User: The target is shikimate kinase from Bacteroidota.

Target sequence: MASGKSWLGRNLARELGLDFYDLDAMVEEKTGKTISAIFDEEGEEKFREKEREALHSTAELDNCVIATGGGTPCFYDNMQWMNTQGITLFIDAPVELLVKRLLGNEKRPLVKGMDEQQLTRFIEEKLAERLPFYNQSHLCLQPDGHSDRHLEVLVDYLGRFI

Starting nanobody, numbered sequentially along the chain: QVQLQESGGGLVQAGGSLRLSCKASGIISSFNIVTWYRQAPGKERELVALILNNGITRTVDSVKGRFTISRDNVQNTVYLEMNNLKPEDTAVYYCNANKRNIGNEYWGQGTQVTVSS

Predicted starting complex, target first:
Amino acid sequence: MASGKSWLGRNLARELGLDFYDLDAMVEEKTGKTISAIFDEEGEEKFREKEREALHSTAELDNCVIATGGGTPCFYDNMQWMNTQGITLFIDAPVELLVKRLLGNEKRPLVKGMDEQQLTRFIEEKLAERLPFYNQSHLCLQPDGHSDRHLEVLVDYLGRFI
Amino acid sequence: QVQLQESGGGLVQAGGSLRLSCKASGIISSFNIVTWYRQAPGKERELVALILNNGITRTVDSVKGRFTISRDNVQNTVYLEMNNLKPEDTAVYYCNANKRNIGNEYWGQGTQVTVSS
Repeated sequence: MASGKSWLGRNLARELGLDFYDLDAMVEEKTGKTISAIFDEEGEEKFREKEREALHSTAELDNCVIATGGGTPCFYDNMQWMNTQGITLFIDAPVELLVKRLLGNEKRPLVKGMDEQQLTRFIEEKLAERLPFYNQSHLCLQPDGHSDRHLEVLVDYLGRFI
Repeated sequence: QVQLQESGGGLVQAGGSLRLSCKASGIISSFNIVTWYRQAPGKERELVALILNNGITRTVDSVKGRFTISRDNVQNTVYLEMNNLKPEDTAVYYCNANKRNIGNEYWGQGTQVTVSS
């Protein structure tokens, strides 16, 4: 969500000599529509169906890093399915860091009109809903707010499994 | 405080079998990933096999069909069954165990496996 997963995933793949895929980009390529257009024209349920289809198509891919959306693990059996296909990683960002990132990113219309307290409560509620799924991941990284240090830690750690 | 202890290494004739064990002292039930590595003289350490908390395993091609990794959750022990051993399997074998949070990992001191021709 505001965790920087696509940037981290892309650079992790580069450092490990792996291909990189962004699941949202895969849905957009397959449908010819932006994620926003799918939501507006077909609704979330249809987006989640397309997302699952794109997710399952990654079973044919090897030696890659796949960045998913924050909601991906929470629908269908997606988290369980991902755990059978590869190593899953949850980036467990502190709520305060997520609030800071969202307040600094005006391209995110979801948070329009929210002050810091409202945004904090919104993030806490969303995480509470999603944590039962995220906590099923094989690995967890608790970032300290320095994205290049997260990358360095992950490259060192995950490189041992390749 | 968790410590890993490998056992089961030794000298064996080519074609023989060994079973390595990786047992932790203290709190054992929290392993999410357990990995066997090996390091032959003059070579880099290499991954051999791993097992995830959900029971899914992976073995590298060079030992596929000969080595099997398994886990006994009651005894919190991970085994590496090594069959049809070859001289090129000669190495120090290391157990590595990871709890879910990255950076929370443990290594054993290694056990020597020597396969004579």

Expert: All structures and effects on binding here are model predictions, with no experiment behind them.

User: What does I33L/R100K do to the nanobody?

Expert: The design ranks about the same, so the starting sequence remains the baseline. In CDR1, Leu33 keeps the target's Phe161 and trades Leu139 for Tyr157 and Arg160. In CDR3, Lys100 preserves Arg100's backbone pairing with target Cys140 and hydrogen-bonds to the backbone of Asn135 and Ser137, where arginine reached Tyr134 and Ser137. Both swaps conserve the chemistry, which may explain the tolerance.

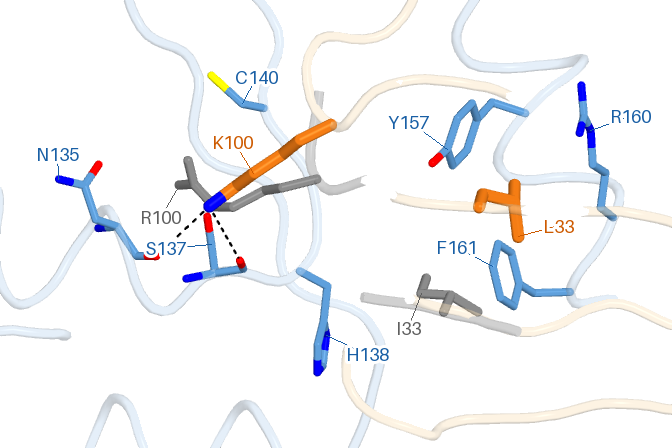
R100K and I33L near target Asn135, Ser137, Tyr157 and Phe161, with old side chains gray, new ones orange and target residues blue. Dashes in these pictures mark polar contacts in a single prediction; the text goes by what most predictions agree on, which may be fewer bonds.

User: And I33N?

Expert: It ranks worse. Ile33 packs against the target's Leu139 and Phe161, and with asparagine there is no reliable binding pose. A polar amide probably suits these hydrophobic neighbors poorly.

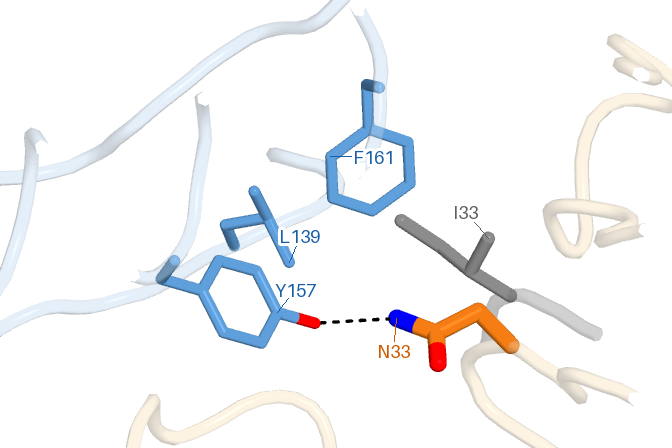
I33N beside target Leu139, Tyr157 and Phe161.

User: How about R58I/E105W?

Expert: This pair also ranks worse. Arg58 in CDR2 hydrogen-bonds to the backbone of target Phe161, and Glu105 in CDR3 forms a salt bridge with target Arg160. Neither replacement can reproduce its predecessor's bond, and the pose becomes uncertain, though either loss could be responsible.

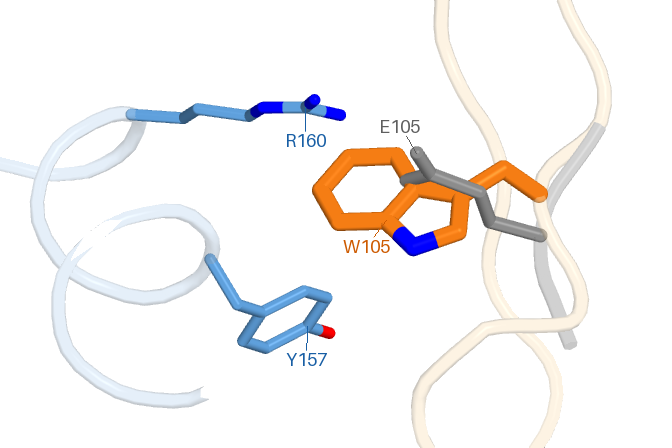
E105W near target Tyr157 and Arg160.

User: What happens with L52Y/R100I?

Expert: The ranking is worse, with no dependable pose. Isoleucine cannot supply Arg100's side-chain hydrogen bonds to the target's Tyr134 and Ser137. Tyrosine also adds bulk where CDR2's Leu52 rests on target His138, so the cause may be shared.

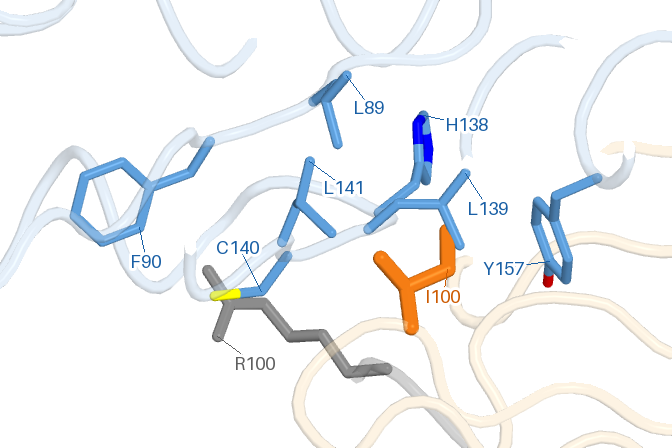
R100I overlaid on the baseline pose, near target His138, Leu139 and Cys140.

User: And N101W/I102M, both in CDR3?

Expert: It ranks worse than the baseline. Asn101 only grazes target Cys140, whereas Ile102 pairs with that residue's backbone and packs on Leu139, Leu141 and Tyr157. The variant cannot be placed with confidence. Tryptophan may be too large, or flexible methionine may fit less snugly than branched isoleucine.

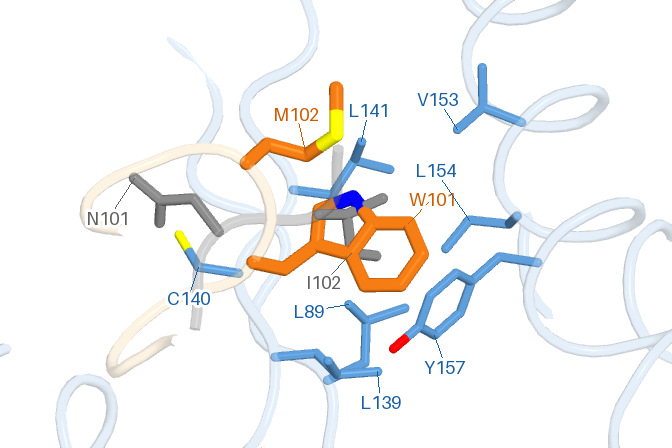
I102M and N101W near target Leu139, Cys140, Leu141 and Tyr157.

User: What about N101Y?

Expert: This design ranks better and becomes the baseline. Where asparagine hardly reached the target, Tyr101 packs on its Cys140 and Gln142 and hydrogen-bonds to Asp92. The likely advantage is a ring that covers more surface and carries a hydroxyl out to the carboxylate.

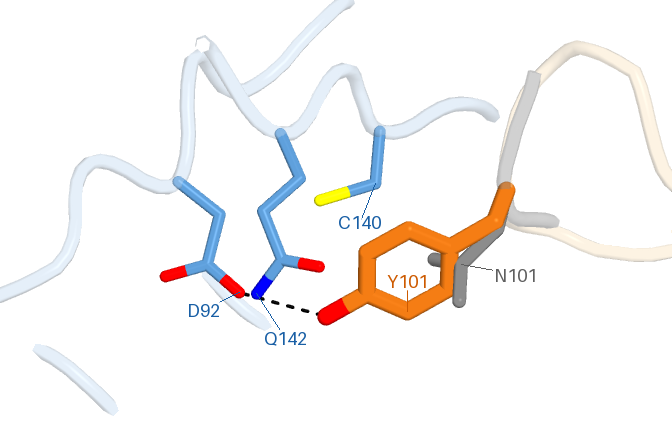
N101Y with target Asp92, Cys140 and Gln142.

User: How does G55D/I56V fare?

Expert: It ranks better, and both CDR2 mutations carry forward. Ile56 only brushes the target's Asn83 and Thr84 in the baseline, while the smaller Val56 settles against Thr84. Position 55 has no lasting target contact before or after, so the contacts explain little of the gain.

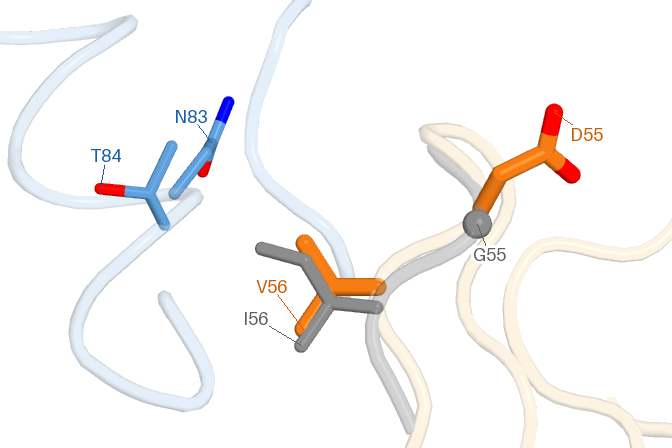
I56V and G55D near target Asn83 and Thr84.

User: What does I33L/I102D do?

Expert: The design ranks far worse and has no trustworthy pose. Aspartate puts a charge where Ile102 lies against the target's hydrophobic Leu139 and Tyr157. That is the likelier culprit, since Leu33 was tolerated alongside Lys100, although this pair cannot isolate it.

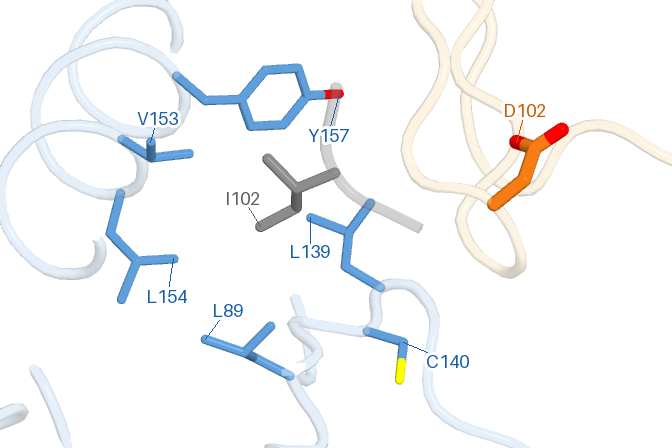
I102D overlaid on the baseline pose, among target Leu139, Val153, Leu154 and Tyr157.

User: And L50F/N53S in CDR2?

Expert: They rank better together and join the baseline. Phe50 packs on target Phe161 as leucine did, perhaps more favorably with two rings meeting. Ser53, like asparagine, just skims target His138. Elsewhere, the binder's Asn54 gains a hydrogen bond to His138 and its Ile102 reaches Val153, while its Arg100 gains a bond to Asn135's backbone but leaves Leu139. Neither mutation can take sole credit.

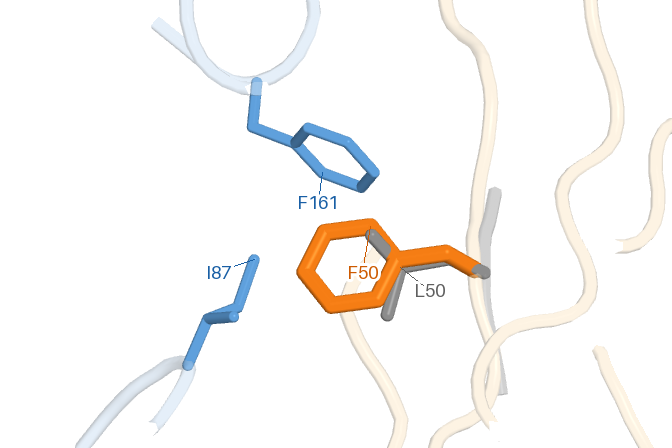
L50F near target Ile87 and Phe161.

User: What about N32Q/I33L in CDR1?

Expert: That ranks worse. Gln32 still touches target His138 but loses Asn32's hydrogen bond to its backbone. Leu33 keeps only Phe161 of Ile33's three target partners, giving up Ile87 and Leu139. The bond from binder Tyr101 to target Asp92 also goes. Even conservative changes seem able to loosen the fit here.

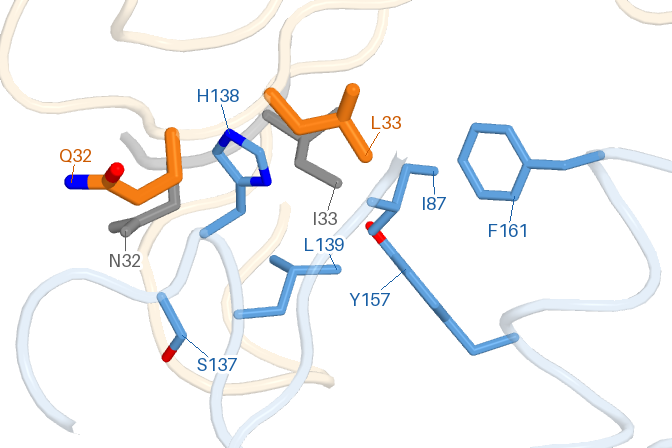
I33L and N32Q near target Ile87, His138, Leu139 and Phe161.

User: How does N98I/G103Y do?

Expert: It ranks better, giving a new baseline. In CDR3, Ile98 packs on target Tyr157, as asparagine did. Gly103 had no stable contact, but Tyr103 lies against the target's Leu141, His150 and Val153 and hydrogen-bonds to His150. Covering that additional surface plausibly helps, although the binder's Ile33 also extends its packing, to target His138 and Tyr157.

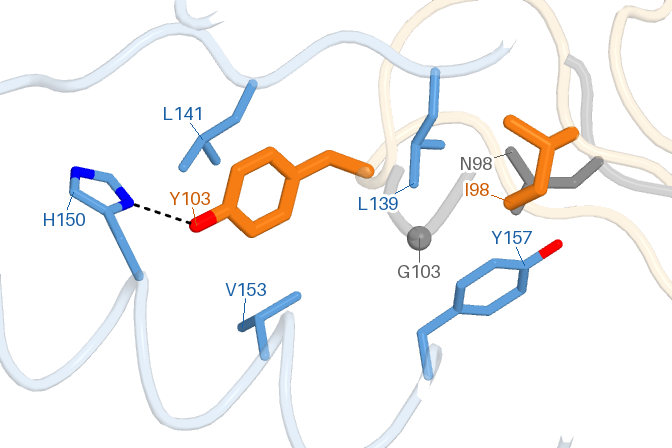
G103Y and N98I with target Leu141, His150, Val153 and Tyr157.

User: And I33K/Y103D?

Expert: The ranking is far worse, and no convincing pose emerges. Lys33 brings charge to the target patch around Leu139, Tyr157 and Phe161, while Asp103 replaces the ring covering Leu141 and Val153 with a short acid. Burying either charge would probably be costly.

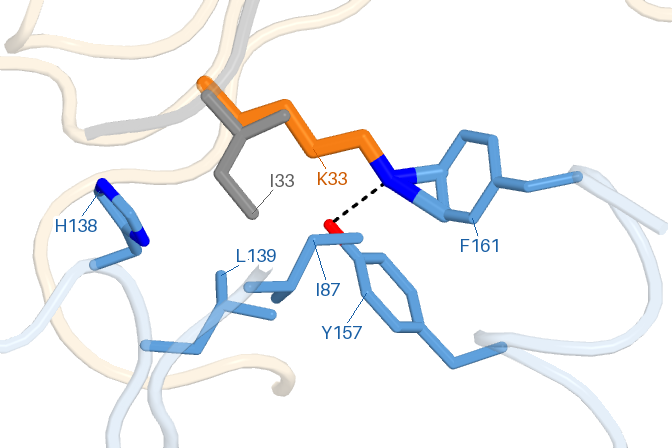
I33K among target Ile87, His138, Leu139, Tyr157 and Phe161.

User: What happens with I98L/Y103G?

Expert: This one ranks worse. Leu98 keeps target Tyr157 and adds Phe161. Gly103 makes a backbone hydrogen bond to Tyr157 but gives up the tyrosine's contacts with Leu141, His150 and Val153. That supports a useful role for Tyr103, though position 98 changes too.

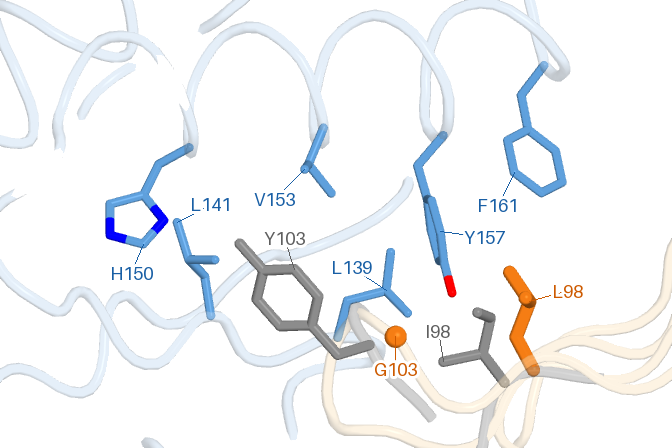
Y103G and I98L near target Leu141, His150, Val153, Tyr157 and Phe161.

User: How about N32D/F50R?

Expert: It ranks far worse, with the pose left unresolved. Asn32 packs on target His138 and Phe50 on target Phe161, and both become charged. Arginine beside that hydrophobic ring looks unfavorable, but the aspartate could matter as well.

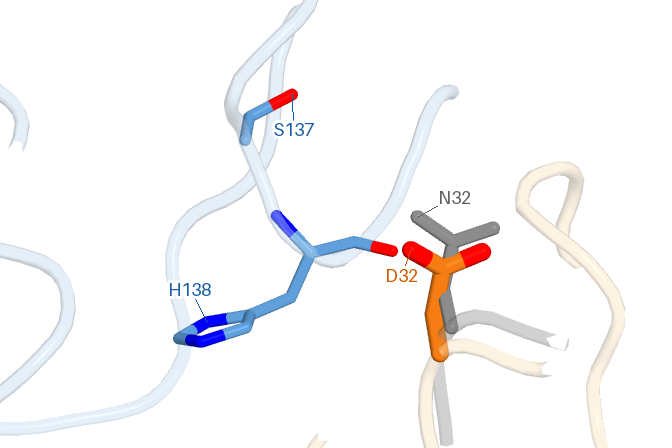
N32D near target Ser137 and His138.

User: What does I98M do?

Expert: The ranking is essentially unchanged, so Ile98 stays. Methionine packs on target Tyr157 just as isoleucine does, suggesting some freedom in hydrophobic shape here. Other contacts shift without a net effect: binder Asn32 regains its bond to target His138's backbone, while binder Tyr101 loses its bond to Asp92.

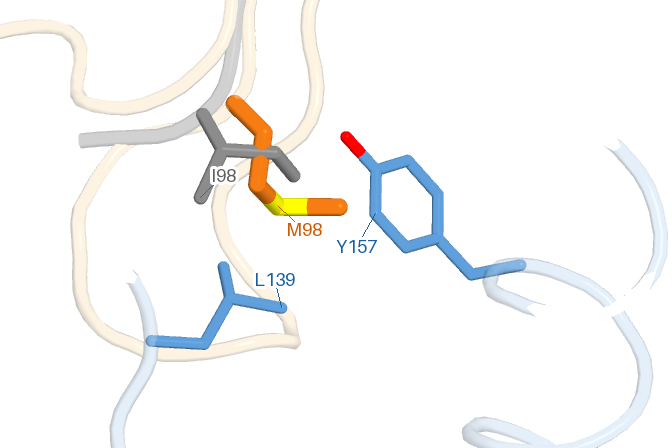
I98M beside target Leu139 and Tyr157.

User: And I33A?

Expert: Alanine ranks far worse. Ile33 packs on the target's His138, Leu139, Tyr157 and Phe161, whereas Ala33 makes only glancing contact with Tyr157. Binder Arg100 also loses its bond to target Tyr134. Being nonpolar is apparently not enough: the side chain must also fill the space.

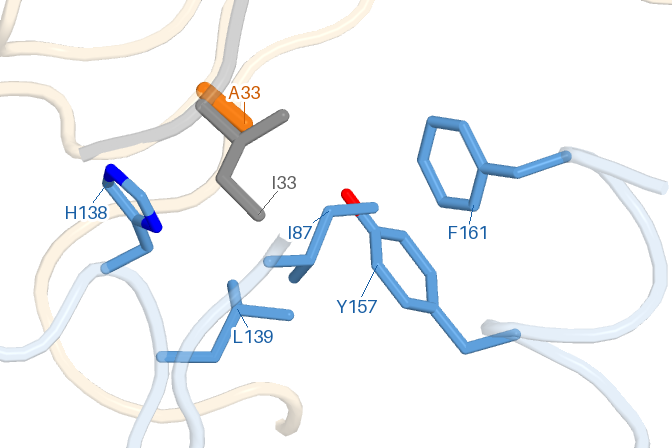
I33A among target Ile87, His138, Leu139, Tyr157 and Phe161.

User: Which design is best overall?

Expert: The one carrying L50F/N53S/G55D/I56V/N98I/N101Y/G103Y. It ranks far better than the start, and its predicted interface is confident.

Its sequence: QVQLQESGGGLVQAGGSLRLSCKASGIISSFNIVTWYRQAPGKERELVAFILSNDVTRTVDSVKGRFTISRDNVQNTVYLEMNNLKPEDTAVYYCNAIKRYIYNEYWGQGTQVTVSS

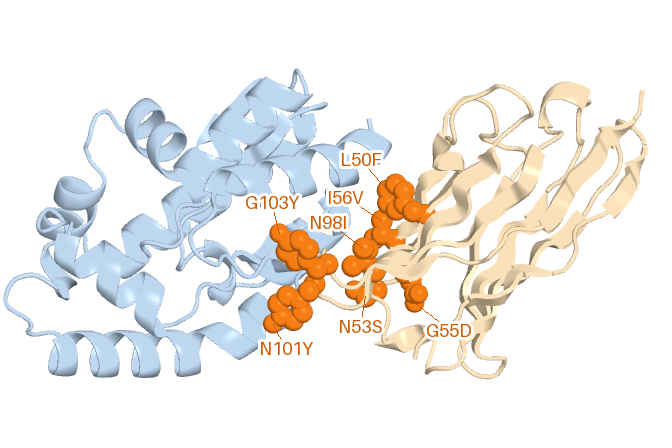
The final complex, with the target pale blue, the binder pale orange and side chains that differ from the start shown as orange spheres.

User: So what does this target want from a binder?

Expert: The predictions favor hydrophobic cover for the target's Leu139, Tyr157 and Phe161. The binder provides it through isoleucine at 33 and 102, phenylalanine at 50 and a nonpolar residue such as isoleucine or methionine at 98.

They also favor a CDR3 that pairs its backbone with target Cys140 at positions 100 and 102, with a long, basic hydrogen-bond donor at 100 reaching the target's loop around Ser137. Tyrosines at 101 and 103 widen the interface, combining packing with hydrogen bonds to target Asp92 and His150. Binder Glu105 retains its salt bridge to target Arg160, though it is never changed alone.

The clearest thing to avoid is a small or polar residue at binder position 33. Designs that put charge at 33, 50, 102 or 103 also rank far worse, although each of those carries a second mutation.